How does a binder grip a surface where hydrophobic side chains lie among lysines and acidic residues? It has to cover the greasy parts without stranding a charge or an exposed backbone group. That is the problem at this site on the signal recognition particle 19 kDa protein from Caldisphaera. All structures and binding outcomes here come from computer prediction, with nothing measured at the bench.

Target sequence: MPKEDKYIIWPCYIDSAISKNNGRKISKGKAVLKPSIEEIINAAKKLGFNAVVEEKKYPRLWIDQTKRIVIPKVSKKRDLLIKISEEIIKARQKSK

Starting nanobody: QVQLVESGGGLVQPGGSLRLSCVASGFTFEIYAANWFRQAPGKEREFVAGVYKVFNSTYYADSVKGRFTVSRDDAKNTVYLQMNSLKPEDTGVYYCKRYDDAIGDFLWGQGTQVTVSS

The predicted pose of the binder on its target:
């Protein structure tokens, strides 16, 4: 039975305001300032991936919300994160 | 109004080939990615293959690797699925799925029936 690998993507992974020690997973120059969950969902969808949102916050995260980003094994996670950041940057430039 | 239209399905014997097409009707936009899914009677819709422009790559479910090839023709706004060495277990309704920038979500086609039977 085929299975797709799943990546969980948090905004801090691509946030240029967050240091690598605090959770950023890509270089600051490739990151985007304070990306929203909605921006990440839209970027992932545009790249062709199902969007899944998972909230895990203490104590307010008792409500289940099971949207996930389903990512096939076509790239490394860091390359995906960089592409998501790039799509957010492009989307922000269009709103100017 | 705006639809993805799959075509190319049919009845074929085991070992045969079919080529599916998925064309956007009513408007055009770049194909950043497209996916093929299939659904056999009484089963959940399952992923078959995907093409991803940004990564210049394709991805296949294990059950179809080496037999199916997904491709895109941006000039014709069309995605293809070449299906070779078909087996009875490939029987089902095949759907294409693409991101639609106008609605901000995925768009699904209506599906095309593929039946592999002797």
């Amino acid at each position: 039975m085929p299975k797709e690998d799943k990546y969980i993507i948090w905004p801090c992974y691509i946030d240029s305001a967050i240091s690598k020690n605090n959770g950023r997973k890509i270089s600051k120059g490739k990151a985007v300032l304070k990306p929203s969950i909605e921006e990440i969902i839209n970027a992932a969808k545009k790249l062709g991936f199902n969007a899944v949102v998972e909230e895990k916050k203490y104590p307010r995260l008792w409500i289940d919300q099971t949207k996930r980003i389903v990512i096939p094994k076509v790239s490394k996670k860091r390359d995906l994160l960089i592409k998501i950041s790039e799509e957010i940057i492009k989307a922000r430039q269009k709103s100017k | 109004q705006v639809q993805l239209v799959e075509s190319g399905g049919g009845l074929v014997q085991p070992g045969g080939s079919l080529r599916l097409s998925c064309v956007a009707s009513g408007f055009t936009f770049e194909i950043y990615a497209a996916n093929w899914f299939r659904q056999a009677p009484g089963k959940e819709r399952e992923f078959v293959a995907g093409v991803y422009k940004v990564f210049n790559s394709t991805y296949y479910a294990d059950s179809v690797k080496g037999r199916f090839t997904v491709s895109r023709d941006d000039a014709k706004n069309t995605v293809y699925l070449q299906m070779n060495s078909l087996k009875p277990e490939d029987t089902g309704v095949y759907y294409c799925k693409r991101y639609d920038d106008a609605i901000g979500d995925f768009l699904w086609g209506q599906g095309t029936q593929v039946t592999v039977s002797s």

Numbering runs sequentially along each chain rather than by an antibody scheme. Mutations are always in the nanobody, and each round builds on the parent, the best design so far.

## Round 1

The nanobody's Y32 in CDR1 rests on target K46. In CDR2, F55 lies against target F49, V74, S75, L80 and K83, while S57 grazes V74. Gain, loss or no change from Y32R, F55L and S57A?

A predicted gain, and this becomes the parent. R32 hydrogen-bonds to the backbone of target K46 and forms a salt bridge with E87. L55 keeps F49, L80 and K83, and A57 still skims V74. Arginine's reach to an acid is a plausible cause, though it is not tested alone.

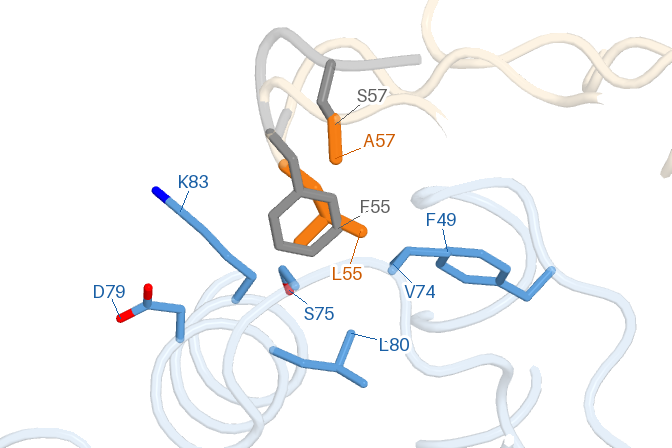
F55L and S57A beside target F49, V74, L80 and K83, with old side chains gray, new ones orange and target residues blue. Each close-up shows one of several predicted models, with close polar atoms joined by dashes; the text counts only contacts that most of the models share.

## Round 2

A34 in CDR1 has no steady contact, while F106 in CDR3 covers target K45, G48, F49 and N50. I'm worried A34M and F106Y might wreck binding. Should I be?

Yes, binding is predicted to worsen sharply, so the parent stays. No reliable pose emerges to explain it. Methionine might crowd the nanobody's interior, but either mutation could be responsible.

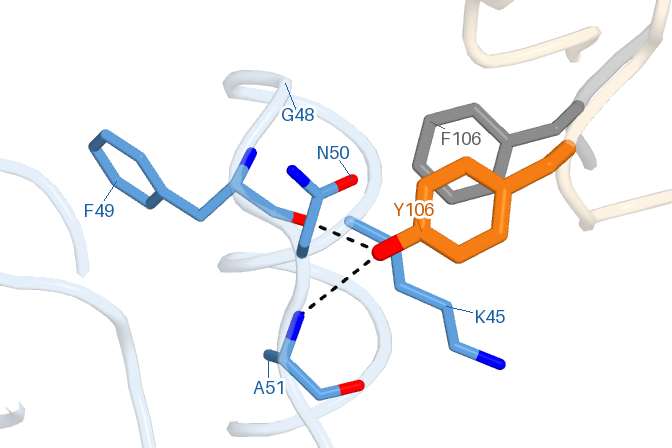
F106Y near target K45, G48, F49 and N50.

## Round 3

Y52 in CDR2 lies on target G48, F49 and V74. Y59, also in CDR2, hydrogen-bonds to target D5 and touches K73 and V74, and Y99 in CDR3 leans on target K45 and K46. Is the Y52R, Y59K, Y99N variant a stronger or weaker binder than the parent?

Much weaker, by prediction, with no dependable pose. Losing three rings probably strips away packing surface while adding positive charge near a lysine-rich site.

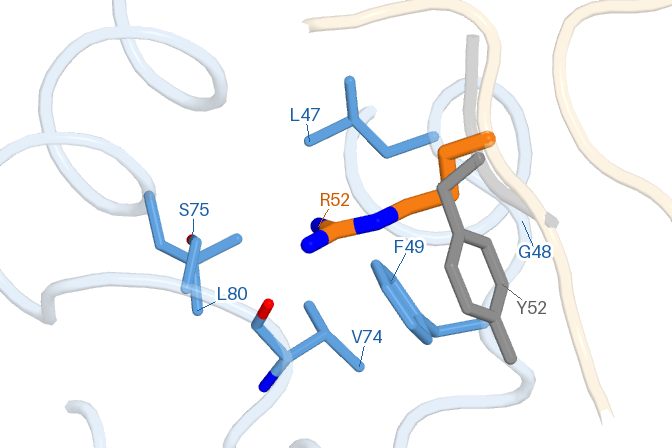
Y52R superimposed on the parent's pose, near target G48, F49 and V74.

## Round 4

The parent's Y52 covers target G48, F49 and V74, its Y99 meets K45 and K46, and its F106 spans K45 and G48 through N50. Is combining Y52N, Y99F and F106R harmful or helpful?

Very harmful, the prediction suggests, and the complex cannot be placed with confidence. Asparagine offers less hydrophobic surface, and arginine may be repelled by target K45. Y99F cannot be judged separately.

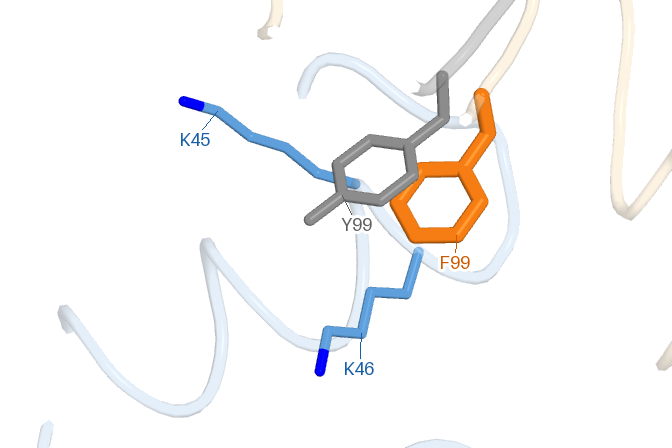
Y99F superimposed on the parent's pose, beside target K45 and K46.

## Round 5

A33 in CDR1 brushes target L47 and G48, D101 in CDR3 has no steady partner, and F106 sits on target K45 and G48 through N50. How should the A33G, D101E, F106Y variant rank against the parent?

Above it in predicted binding, so all three are carried forward. The longer E101 forms a salt bridge with target K46. Y106 keeps K45 and hydrogen-bonds to the target backbone at F49 and A51, which phenylalanine's side chain cannot do. G33 just grazes G48.

The nanobody's N35 and F37 now pack on target N50 and R32 on L47, though L55 loses F49. F106Y was also in round 2, so its surroundings seem to matter.

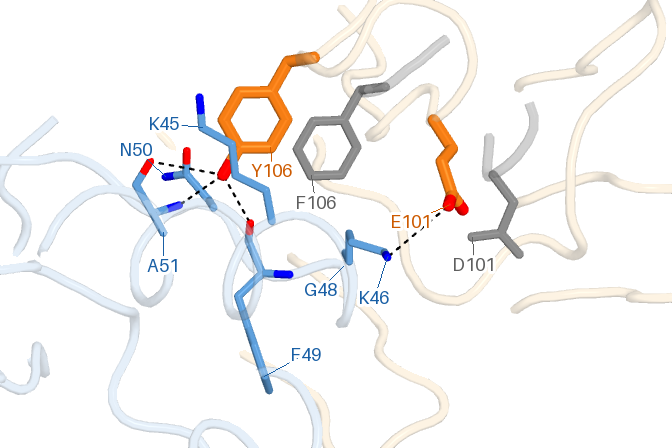
F106Y and D101E with target K45, K46, F49 and A51.

## Round 6

A34 now skims target G48, L55 touches S75, D79 and K83, and Y106 has its backbone bonds. Would you kindly tell me whether A34M, L55F and Y106F are predicted to improve on the parent?

No, they are a step backward. F55 adds target L80 and the nanobody's Y59 gains a bond to the D5 backbone, but M34 has no steady contact and F106 retains only K45. Losing the tyrosine's hydrogen bonds may contribute, and A34M has now appeared in two setbacks.

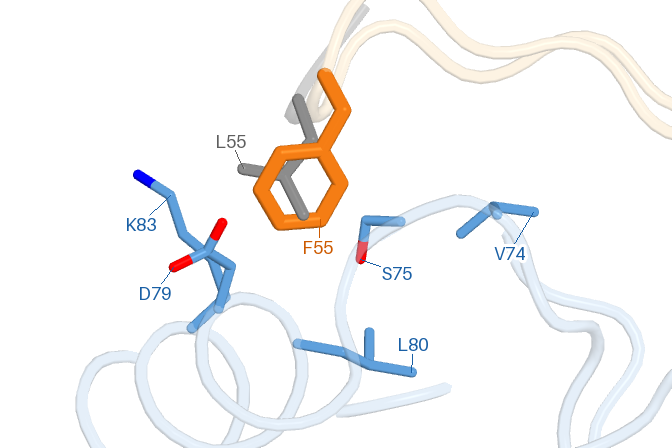
L55F among target S75, D79, L80 and K83.

## Round 7

In CDR2, L55 lies along target S75, D79 and K83, and A57 rests on V74. Gain, loss or no change from L55D and A57W?

A large predicted loss, leaving the pose uncertain. Aspartate would bring a negative charge close to target D79, and tryptophan may not fit where alanine does.

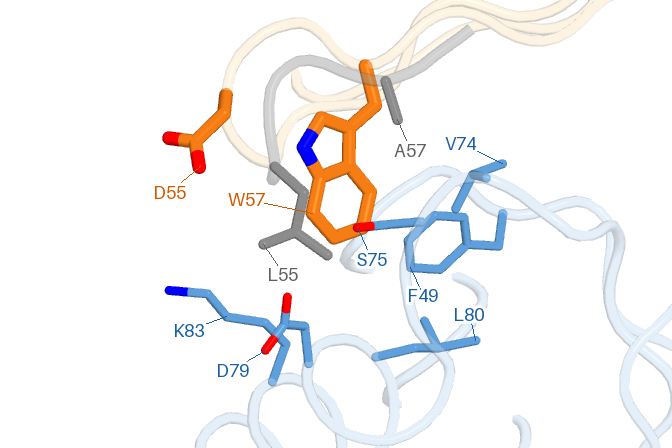
A57W and L55D near target V74, S75, D79 and K83.

## Round 8

The parent's G33 only grazes target G48, while L55 contacts S75, D79 and K83. Should I worry that G33A and L55N might wreck binding?

Yes, predicted binding falls steeply and no trustworthy pose remains. Asparagine is close to leucine in size but polar, so position 55 may need hydrophobic surface. Alternatively, Y106 may be tolerated only alongside G33, since round 2 also paired it with A33.

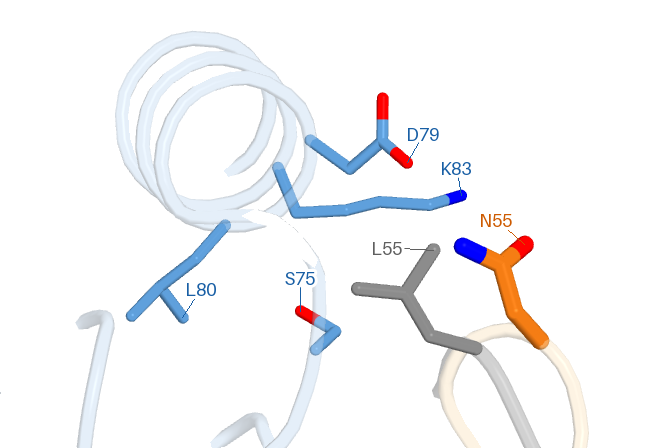
L55N beside target S75, D79, L80 and K83.

## Round 9

Y59 packs against target D5 and P72, and Y106 touches K45 while bonding to the F49 and A51 backbone. Is the Y59F, Y106T variant stronger or weaker than the parent?

Far weaker, as modelled. F59 actually spreads farther, adding target M1, K73 and V74. T106 keeps K45 but loses the backbone bonds, probably because its hydroxyl cannot reach them, and the nanobody's framework F47 leaves target P72. Wider contact at one position need not improve the whole.

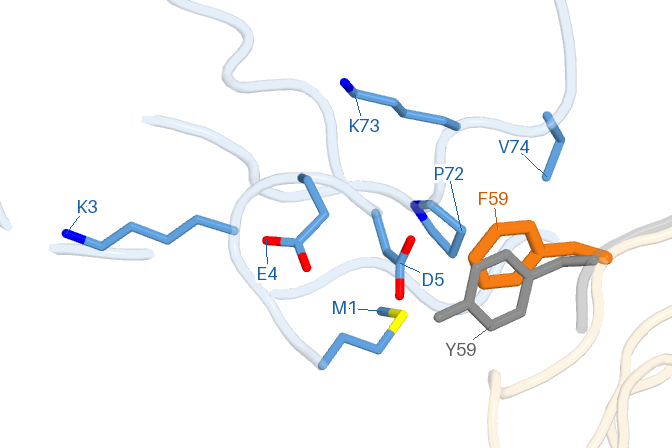
Y59F with target M1, D5, P72, K73 and V74.

## Round 10

L55 meets target S75, D79 and K83, Y59 meets D5 and P72, and Y106 meets K45 and the F49 and A51 backbone. Are L55Y, Y59M and Y106L harmful or helpful?

Decidedly harmful to predicted binding. Y55 keeps the same partners and M59 adds target K73, but L106 holds only K45. The nanobody's N35 and F47 also lose packing on target N50. Once more a setback accompanies the loss of Y106's bonds, suggesting that they help seat this region.

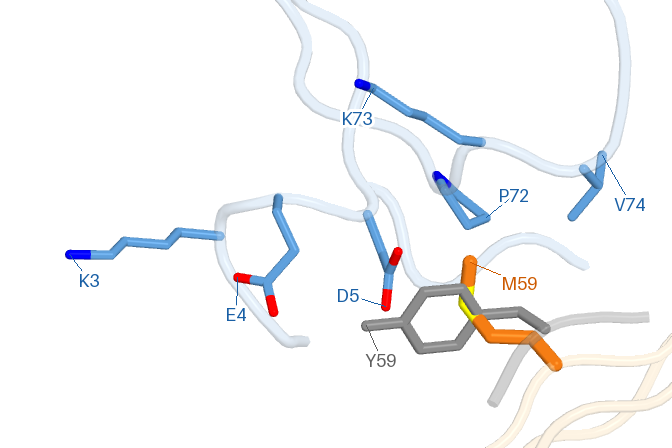
Y59M near target D5, P72 and K73.

## Round 11

F29 in CDR1 has no steady contact, whereas D105 in CDR3 forms a salt bridge with target K45. Where should the F29S, D105E variant rank against the parent?

Above it, according to the prediction, and it becomes the new parent. Neither S29 nor E105 steadily touches the target. The nanobody's E101 goes from a salt bridge with target K46 to simple packing, and Y52 loses V74. The contacts do not explain this gain.

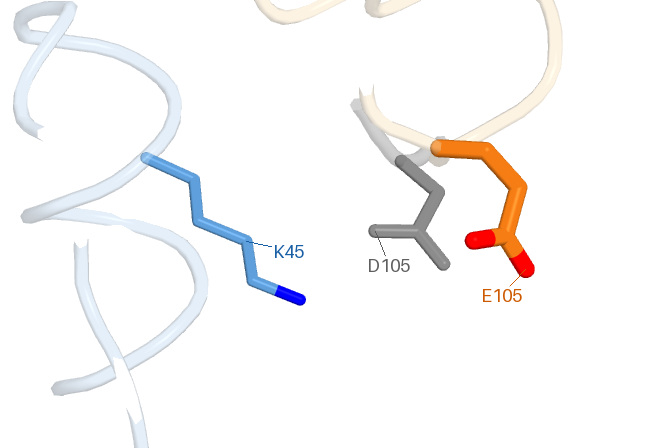
D105E and target K45.

## Round 12

R32 bonds to the target's K46 backbone, packs on K46 and L47, and pairs with E87. L55 touches target S75, D79, L80 and K83. Could you tell me whether R32S and L55V are predicted to be an improvement?

No, they are a long step backward, without a convincing pose. Serine lacks arginine's charge and reach, and valine, though hydrophobic, may be too short to replace leucine.

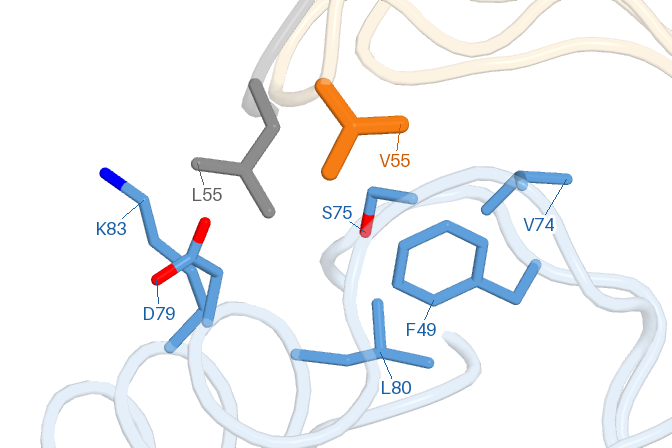
L55V beside target S75, D79, L80 and K83.

## Round 13

R32 links target K46, L47 and E87, G33 skims G48, and Y99 lies against K45 and K46. Gain, loss or no change from R32G, G33E and Y99I?

A heavy predicted loss, with the pose unresolved. Glycine cannot make the salt bridge, glutamate may crowd the target at G48, and isoleucine offers no flat face to the lysine chains. Any of these could be at fault.

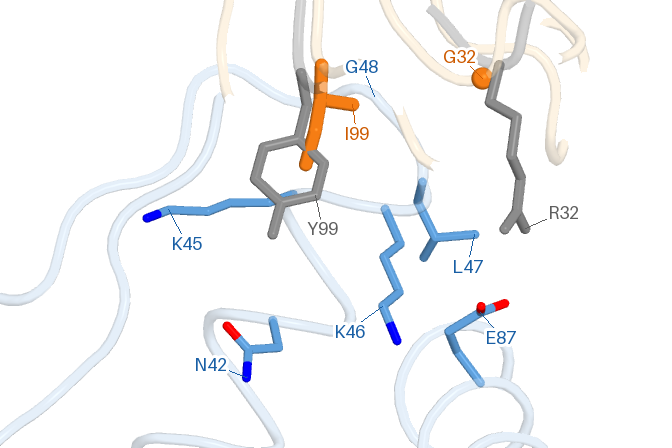
R32G and Y99I superimposed on the parent's pose, near target K45, K46, L47 and E87.

## Round 14

N35 in CDR1 hydrogen-bonds to the target backbone at G48 and N50, and Y106 does so at F49 and A51. V54 in CDR2 nestles against target L47, F49 and K83. I fear N35S, V54Y and Y106E could wreck binding. Should I?

Yes, binding is expected to be much worse, and no firm pose is found. The mutations plausibly disrupt both sets of backbone bonds while forcing a large ring into valine's space.

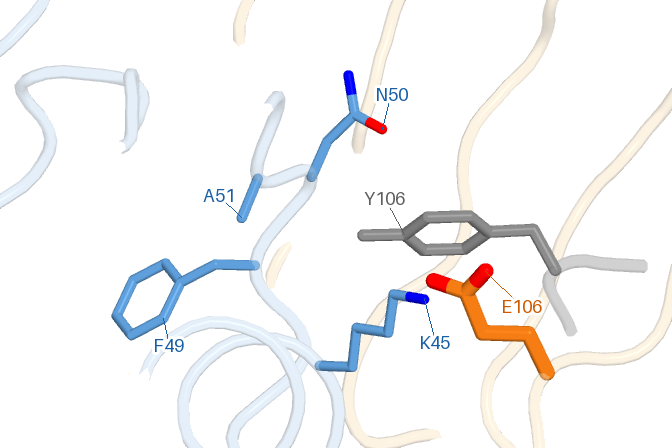
Y106E near target K45, F49, N50 and A51.

## Round 15

Y52 covers target G48 and F49. Y59 touches target M1 and P72 and hydrogen-bonds to D5, while Y106 holds K45, F49 and A51. Is the Y52K, Y59M, Y106L variant stronger or weaker than the parent?

Much weaker in the prediction, with no credible pose. Lysine would put a charge against a largely nonpolar patch, but the other two mutations already appeared in a large loss in round 10, so Y52K cannot be singled out.

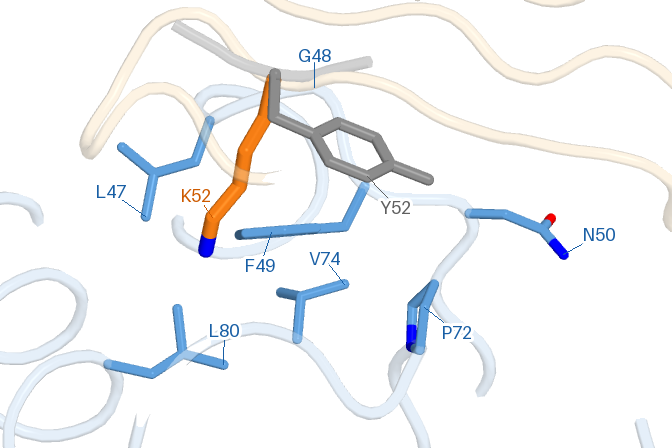
Y52K superimposed on the parent's pose, near target G48, F49 and V74.

## Round 16

R32 engages target K46, L47 and E87, Y99 rests on K45 and K46, and Y106 touches K45 and bonds to F49 and A51. Are R32V, Y99F and Y106W harmful or helpful?

Strongly harmful, as computed, and the pose is unreliable, so the parent stays. Valine cannot pair with target E87, and tryptophan is unlikely to reproduce tyrosine's hydrogen-bond geometry. The effect of Y99F remains unknown.

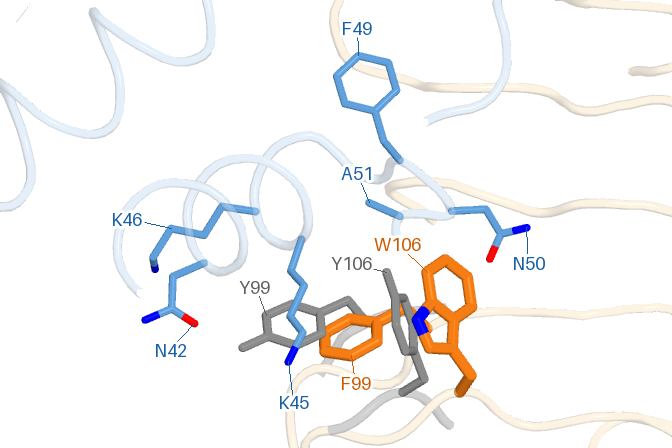
Y106W and Y99F near target K45, K46, F49 and A51.

## What does this target want?

The best design comes from round 11 and carries F29S, Y32R, A33G, F55L, S57A, D101E, D105E and F106Y. It is predicted to bind far better than the start, with a confidently modelled interface.

Final nanobody: QVQLVESGGGLVQPGGSLRLSCVASGFTSEIRGANWFRQAPGKEREFVAGVYKVLNATYYADSVKGRFTVSRDDAKNTVYLQMNSLKPEDTGVYYCKRYDEAIGEYLWGQGTQVTVSS

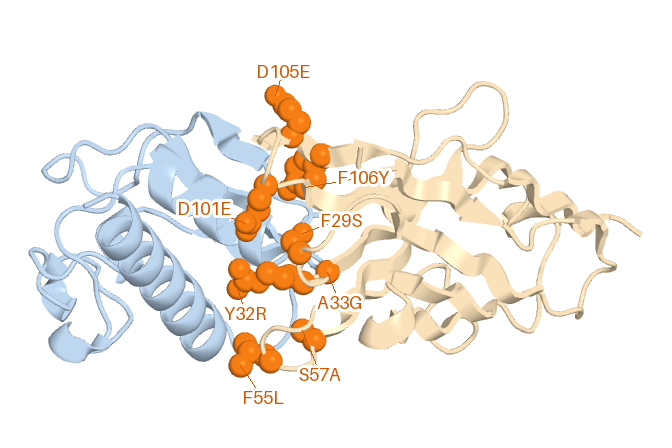
The final complex, with the target pale blue, the nanobody pale orange and the side chains that differ from the start as orange spheres.

Since mutations always come in groups, preferences at single positions are inferences. The predictions favor hydrogen bonds to the target's loop from G48 to A51, supplied by the nanobody's N35, K97 and Y106, with framework F37 and F47 packing on target N50. They also favor a long, positive R32 that reaches target E87 and the K46 backbone, while Y99 and E101 lie along the nearby lysines.

In CDR2 they favor Y52 and V54 over target F49, a medium-sized hydrophobic L55 by L80 and K83, and Y59 by D5 and P72. Positions 33, 34 and 57 stay small in the best design.

What they disfavor, always in combination with other changes, is replacing Y106, shortening R32, putting polar or charged side chains at 52 or 55, and adding bulk at 33, 34, 54 or 57.